# Side-chain swaps in a nanobody directed at a D-alanyl carrier protein

## The target and the starting design

The target was D-alanine--poly(phosphoribitol) ligase subunit 2, a small protein from Planctomycetia. Its site was a largely hydrophobic surface of helices and loops, with a few polar and acidic side chains.

Target sequence: MMIDSEPLPKLIKFIQNELMGNSSVTISQDDDLLGGGHIDSMGIMRLIAYLESEFGISVPPEDVTIENFESPRTIATYVQTALNQRS

Starting nanobody: QLQLVESGGGLVQAGGSLRLSCTASGFAFYMGWFRQGPGKEREFVASINTLLGTTNYADSVKGRFTISRDNAKNTLYLQMNSLKSEDTAVYYCAASSSFYTPNVYDPSAWNYWGKGTRVTVSS

Backbone model:
């Protein structure tokens, strides 16, 4: 199985620039996005829309969980799993 | 693993008030209170959406109980006023890890549970 490393860098850039308000805020792949209070419900909805549009995946409501969405790393893993299941 | 620790239970006379607290070790999309009275099944009391602040209450407690949350401390509260003997129960803090929690009244919709705190209302 070939692993596409593109989701994680794109995710970090999107979160920093679009959800956190500007590029002066830096995050790492293991930062706790939900527990830090940095993302509200609108931010989560925008993130889901971005994932579906950018990666061509479907994010069903039952998949929007803390386990899948707590950090850029877990979101990237979720995206890669979803990409793999499309084929 | 999200851990939930309740406190504030005790003995109180009917008509009295009590405030329960629940400290969470991390983020949850929903938090709420359930209770289990003697010989009864666990039943929904109140819930709060942690991002929107919207609340839901069981009909039996509306107007008497208030759920609230201190976002900075990850602490959930249940203010219980005008207590009745039928409010006697073990009160459980619960949390949901799902952004979309379709049925907050159903205990099976909640992923994390505290060990409970006992509330006894004497007449």
């Amino acid at each position: 199985m070939m692993i596409d490393s593109e989701p994680l860098p794109k995710l970090i850039k999107f979160i920093q620039n679009e959800l956190m308000g500007n590029s002066s805020v830096t995050i790492s792949q293991d930062d706790d996005l939900l527990g830090g209070g940095h993302i509200d419900s609108m931010g989560i909805m925008r993130l889901i829309a971005y994932l579906e549009s950018e990666f061509g995946i479907s994010v069903p409501p039952e998949d929007v969980t803390i386990e899948n969405f707590e950090s850029p790393r877990t979101i990237a893993t979720y995206v890669q799993t979803a990409l793999n299941q499309r084929s | 693993q999200l851990q939930l620790v309740e406190s504030g239970g005790g003995l109180v006379q009917a008509g009295g008030s009590l405030r329960l607290s629940c400290t969470a070790s991390g983020f949850a999309f929903y938090m709420g209170w359930f209770r289990q009275g003697p010989g009864k099944e666990r039943e929904f009391v109140a819930s709060i959406n942690t991002l929107l602040g919207t609340t839901n209450y069981a009909d039996s407690v509306k107007g008497r109980f208030t759920i609230s949350r201190d976002n900075a401390k990850n602490t959930l509260y249940l203010q219980m006023n005008s207590l009745k003997s039928e409010d006697t129960a073990v009160y459980y803090c619960a949390a949901s890890s799902s952004f979309y929690t379709p049925n907050v009244y159903d205990p099976s919709a909640w992923n994390y549970w505290g060990k409970g705190t006992r509330v006894t209302v004497s007449s």

All structures and binding effects described here were predicted by computation, and none was measured. Residues are numbered sequentially along each chain, without an antibody numbering scheme.

The site comprised the target's helical residues L34, G35, S41, I44, M45, I48, P61, I66 and E67, and its loop residues I39, D40, V64 and T65. In the starting model, binder F27 and F29 shared target L34 and I66, while binder L51 rested on target S41. Binder S97 and F99 formed backbone hydrogen bonds with target I66 and V64, respectively, and binder Y100 lay against target P61 and V64.

Each step made one or more swaps in the nanobody and was compared with the parent sequence, the best design up to that point. Swaps were carried forward only when predicted binding was stronger.

## F27→A + F29→I

With F27→A + F29→I, predicted binding was weaker. F27 had covered target L34, G35 and I66, and F29 had met L34, I44, T65 and I66. The variant could not be placed reliably on the target. Removing both rings probably left too little surface to cover this hydrophobic patch, although the swaps' separate costs were unknown.

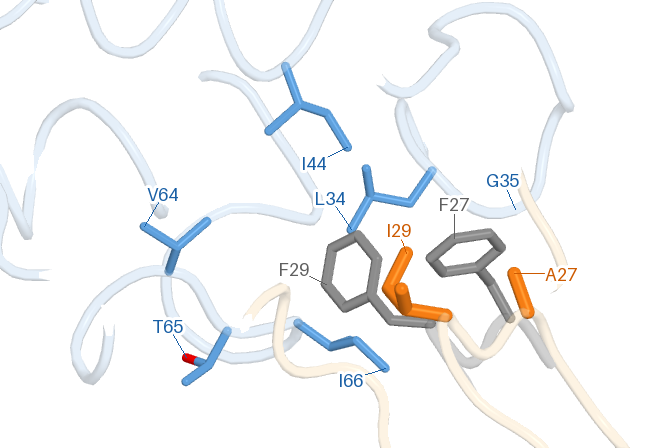
F27→A + F29→I laid onto the parent's pose near target L34, I44 and I66, with old side chains gray, new ones orange and target residues blue. Dashes in these pictures mark polar contacts in a single prediction; a bond that most other predictions lack is treated as absent in the text.

## L51→V + F99→M

L51→V + F99→M lowered predicted affinity. L51 had touched target S41, and F99 had sat against S41, I44, M45 and V64. No dependable pose emerged afterwards. Both replacements were nonpolar, which suggested that size or shape mattered at one or both positions.

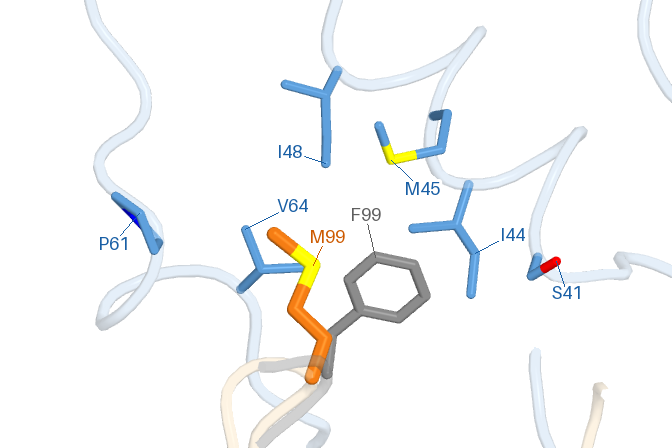
F99→M superimposed on the parent's pose beside target S41, I44, M45 and V64.

## L52→S

L52→S strengthened predicted binding and entered the parent sequence. The leucine had only grazed target S41, and the serine made no lasting contact. A small polar residue may have suited a position with little to bury, but the contacts did not explain the gain.

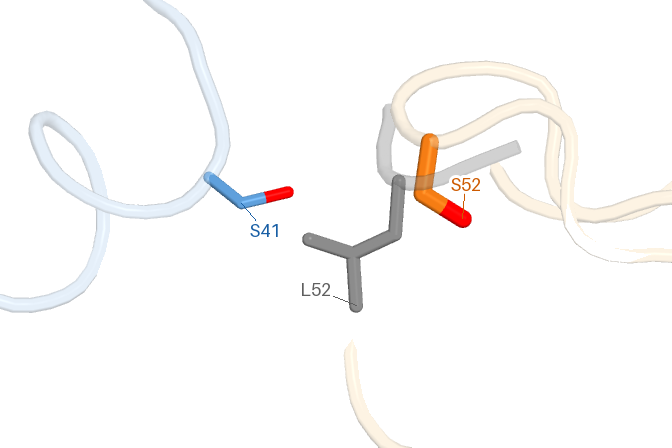
L52→S beside target S41.

## Y100→L

After Y100→L, predicted affinity fell. The tyrosine had rested on target P61 and V64, whereas the leucine variant had no well-defined position on the target. Aromatic faces often stack well on proline, and a branched aliphatic chain may have been a poor substitute.

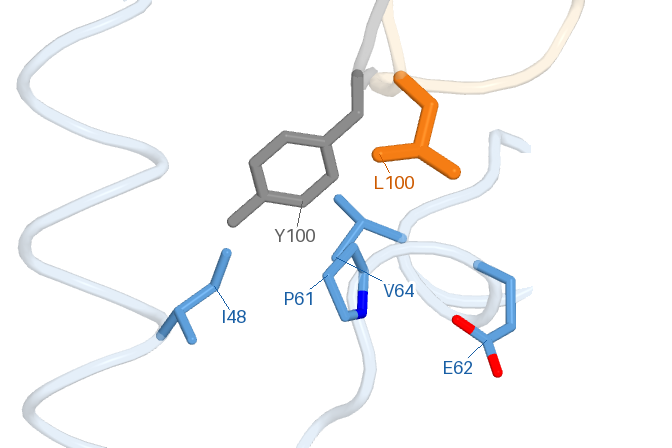
Y100→L near target I48, P61, E62 and V64.

## F29→V + F99→T

F29→V + F99→T made predicted binding much weaker. The two rings had shared target I44, with F29 extending to L34 and I66, and F99 to M45 and V64. Their short, β-branched replacements probably could not span that surface, and the variant's placement was uncertain.

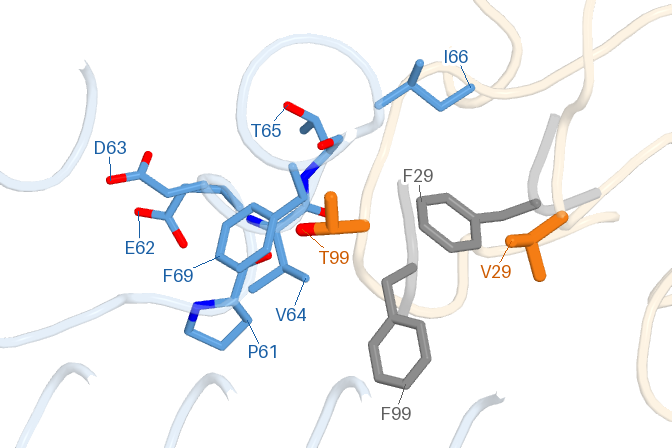
F29→V + F99→T laid onto the parent's pose, with target P61, V64, I66 and F69.

## F29→H

The single swap F29→H caused a large fall in predicted affinity. Phenylalanine had fitted among target L34, I44, T65 and I66, but histidine gave no reliable complex. Its ring is smaller and carries nitrogens that need hydrogen-bond partners, so aromaticity alone appeared insufficient in these mostly nonpolar surroundings.

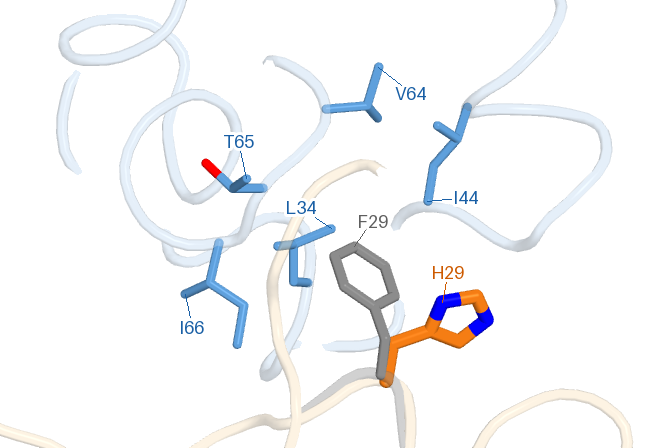
F29→H overlaid on the parent's pose among target L34, I44, T65 and I66.

## S98→M

With S98→M, predicted binding was far weaker. The serine had made only glancing contact with target V64 and T65, yet the methionine variant could not be positioned with confidence. Such light contact did not explain the loss, though the swap may have disturbed the backbone hydrogen bonds of its binder neighbours, S97 and F99.

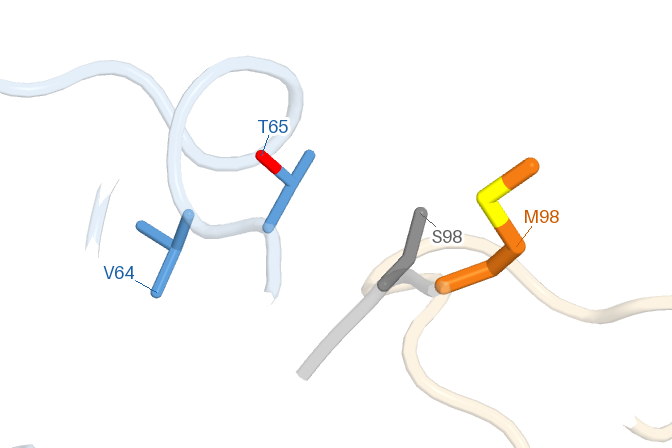
S98→M next to target V64 and T65.

## L51→G + S97→T + F99→H

Following L51→G + S97→T + F99→H, predicted affinity fell sharply. In the parent, L51 touched target S41, S97 lay against I66 and hydrogen-bonded to its backbone and to E67, and F99 covered the patch around I44 and M45. The variant yielded no trustworthy pose. A polar ring on that patch was a plausible cause, but any of the swaps could have contributed.

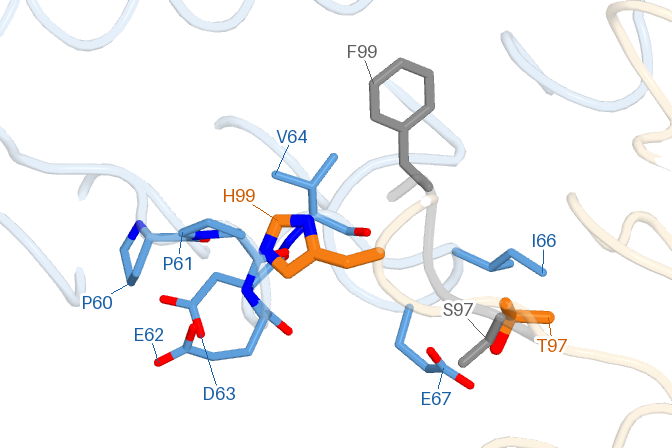
S97→T + F99→H laid onto the parent's pose near target P61, V64, I66 and E67.

## Y100→F

Y100→F raised predicted affinity and was carried forward. The ring kept its contacts with target P61 and V64 and now also reached M45 and I48. Phenylalanine lacks only the tyrosine hydroxyl, a group that is costly to bury without a partner. Its removal probably let the ring settle further into the hydrophobic surface.

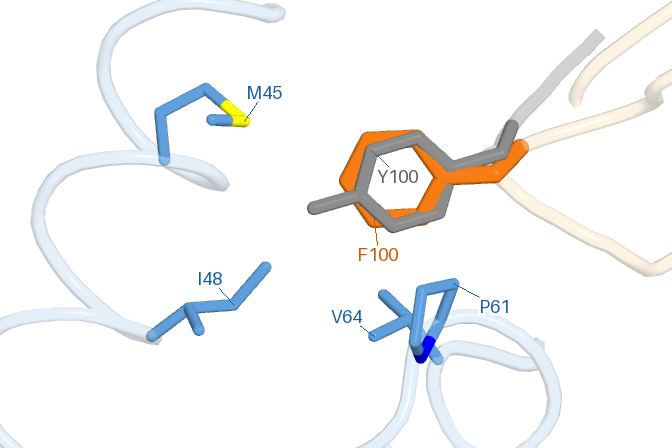
Y100→F among target M45, I48, P61 and V64.

## P102→D

P102→D weakened predicted binding. Neither residue had a persistent contact with the target, but a hydrogen bond between binder Y112 and target E67 disappeared. Proline restricts the backbone, so its replacement may have acted indirectly by loosening the binding loop.

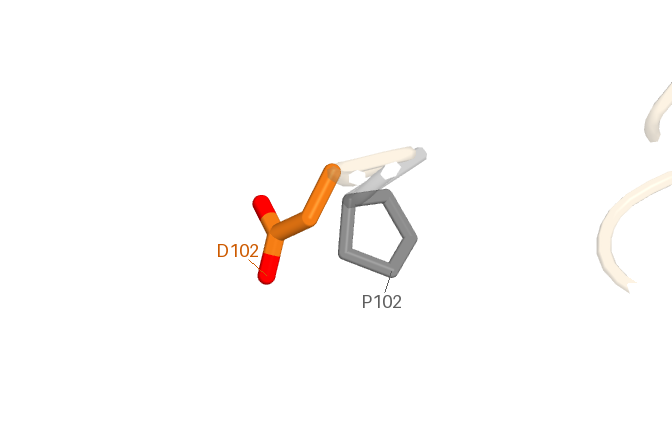
P102→D, with no target residue close enough to be drawn.

## F29→I + F99→I

The pair F29→I + F99→I brought a steep fall in predicted affinity. Where the rings had covered a surface including target L34, I44, M45, V64 and I66, the isoleucines supported no clear binding arrangement. As with the earlier swaps at these positions, flat phenyl rings seemed hard to replace, even with strongly hydrophobic side chains.

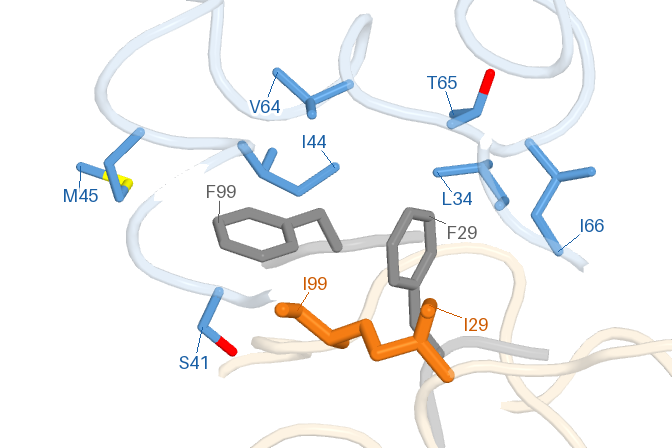
F29→I + F99→I superimposed on the parent's pose, with target L34, I44, M45, V64 and I66.

## Y30→W + S97→N + S98→R

With Y30→W + S97→N + S98→R, predicted binding was stronger, and the variant became the parent sequence. Position 30 still had no stable target contact. N97 preserved the packing and backbone hydrogen bond with target I66, and R98, like serine, only brushed V64 and T65. Binder L51 lost its contact with target S41.

These contacts did not account for the gain, and no single swap could be credited. The presence of arginine did suggest that length alone had not caused the earlier loss with methionine at position 98.

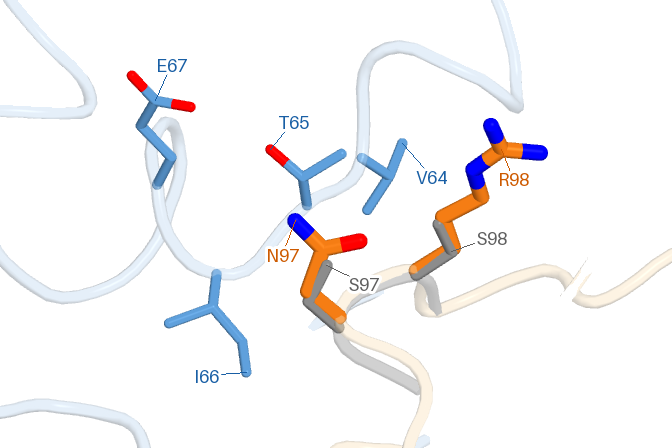
S97→N + S98→R alongside target V64, T65, I66 and E67.

## F100→E + Y105→A

F100→E + Y105→A left predicted binding much weaker. Phenylalanine had touched target M45, I48, P61 and V64, whereas glutamate kept only P61 and lay near the negatively charged E62. Position 105 made no steady contact in either form, and binder L51 returned to target S41. Lost hydrophobic packing and charge repulsion at position 100 were the likeliest explanation, although that swap was not made alone.

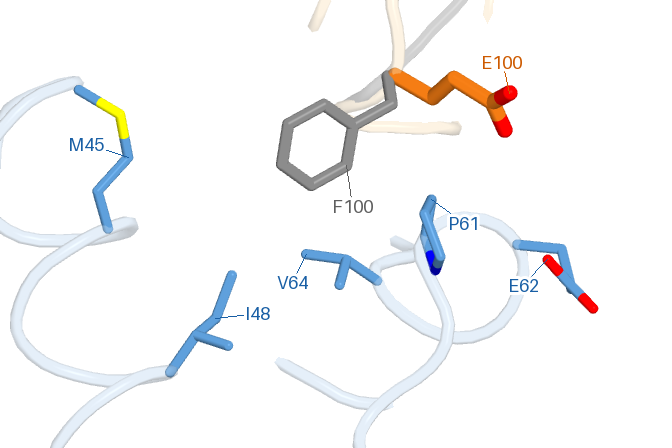
F100→E near target M45, I48, P61, E62 and V64.

## F29→L

On swapping F29→L, predicted affinity dropped steeply. The ring's packing against target L34, I44, T65 and I66 gave way to an uncertain pose. Histidine had kept a ring and leucine kept hydrophobicity, so together these steps implied that the position needed both.

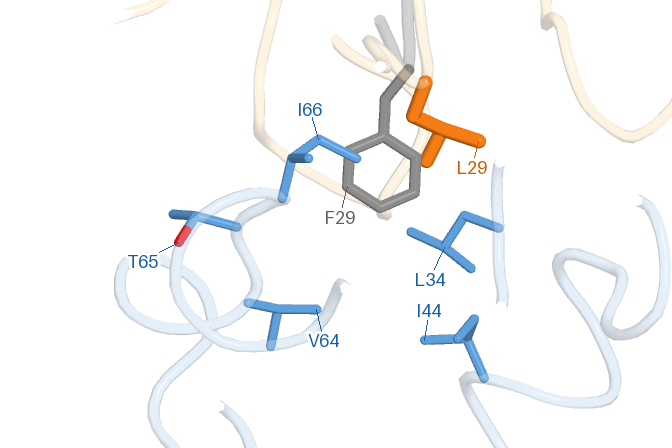
F29→L among target L34, I44, T65 and I66.

## F100→W

F100→W gave weaker predicted binding. Tryptophan retained target I48, P61 and V64 but lost M45, while binder L51 regained target S41. The larger ring evidently could be accommodated, but it probably matched the surface less well than phenylalanine did.

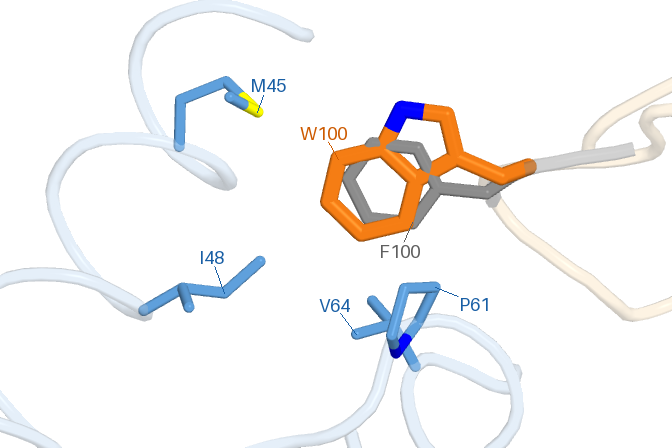
F100→W beside target M45, I48, P61 and V64.

## W30→Y + F100→E

With W30→Y + F100→E, predicted affinity fell a long way. Neither residue at position 30 engaged the target consistently. E100 again gave up target M45, I48 and V64, keeping P61 and approaching the like charge of E62. A similar loss with a different accompanying swap strengthened the inference that glutamate was responsible.

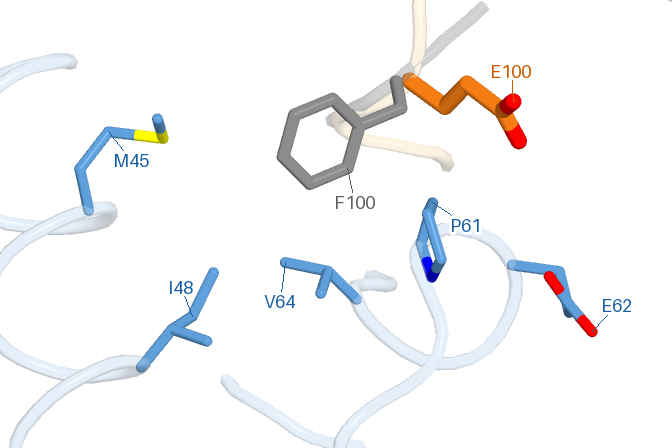
F100→E with target M45, I48, P61, E62 and V64.

## T101→V + Y105→A

After T101→V + Y105→A, predicted affinity rose, and both swaps were kept. Neither position held a contact with the target before or after, but binder L51 once more rested on target S41. That contact had also returned in variants with weaker predicted binding, so the cause remained unclear. Because Y105→A was tolerated here, its earlier pairing with F100→E had probably suffered from the glutamate.

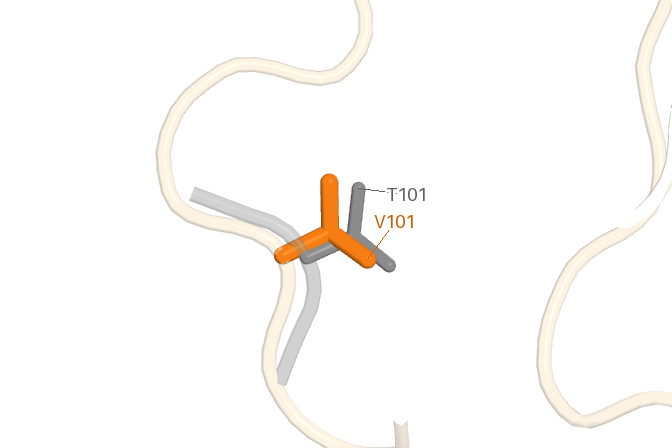
T101→V, with no target residue near enough to be shown.

## A28→Y + F99→Y

A28→Y + F99→Y reduced predicted affinity. Position 28 only skimmed target I66 in either form. Y99 kept target I44 and V64, including the backbone hydrogen bond, but lost S41 and M45, while binder L51 gained contact with target I44. The added hydroxyl may have shifted the ring, though an effect of Y28 could not be excluded.

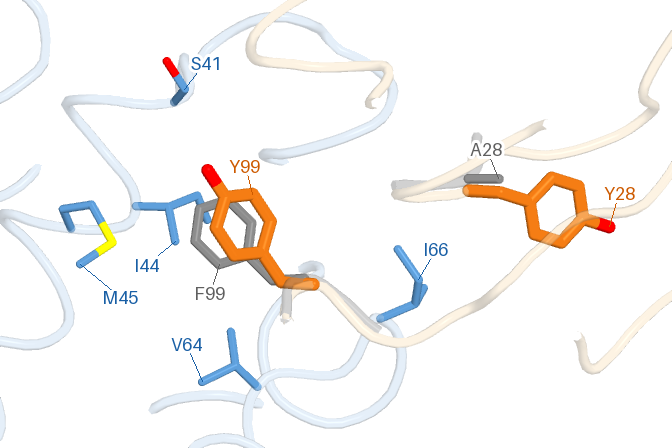
A28→Y + F99→Y near target S41, I44, M45, V64 and I66.

## The final design

The best design carried Y30→W + L52→S + S97→N + S98→R + Y100→F + T101→V + Y105→A. Its predicted binding was far stronger than that of the starting nanobody, and its interface was modelled with confidence.

Final sequence: QLQLVESGGGLVQAGGSLRLSCTASGFAFWMGWFRQGPGKEREFVASINTLSGTTNYADSVKGRFTISRDNAKNTLYLQMNSLKSEDTAVYYCAASNRFFVPNVADPSAWNYWGKGTRVTVSS

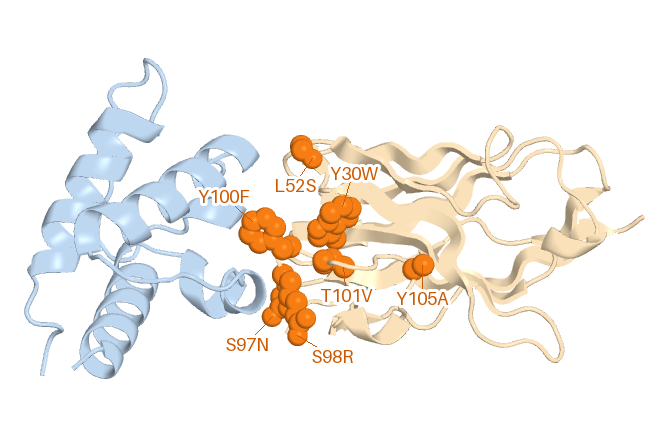
The whole final complex, with the target pale blue, the binder pale orange and side chains that differ from the start as orange spheres.

## What the target wants from a binder

The predictions favoured phenylalanine rings spread across the hydrophobic site. In the final model, binder F27 covered target L34, G35 and I66; F29 met L34, I44, T65 and I66; F99 lay on S41, I44, M45 and V64; and F100 touched I48, P61 and V64, though no longer M45. The preference was clearest at positions 29 and 100, where single swaps isolated it. Positions 27 and 99 were changed only in combinations, all of which lowered predicted affinity.

Backbone hydrogen bonds from binder positions 97 and 99 to target I66 and V64 accompanied this packing. The favoured design had a compact polar asparagine at 97, also hydrogen-bonded to target E67, and leucine at 51 against target S41. Away from the main contacts, the predictions preferred serine to leucine at binder position 52 and proline to aspartate at 102.

They argued against replacing the interface phenylalanines with aliphatic side chains or more polar rings, and against methionine at 98. At position 100 they disfavoured tryptophan and, most of all, a negative charge beside target E62.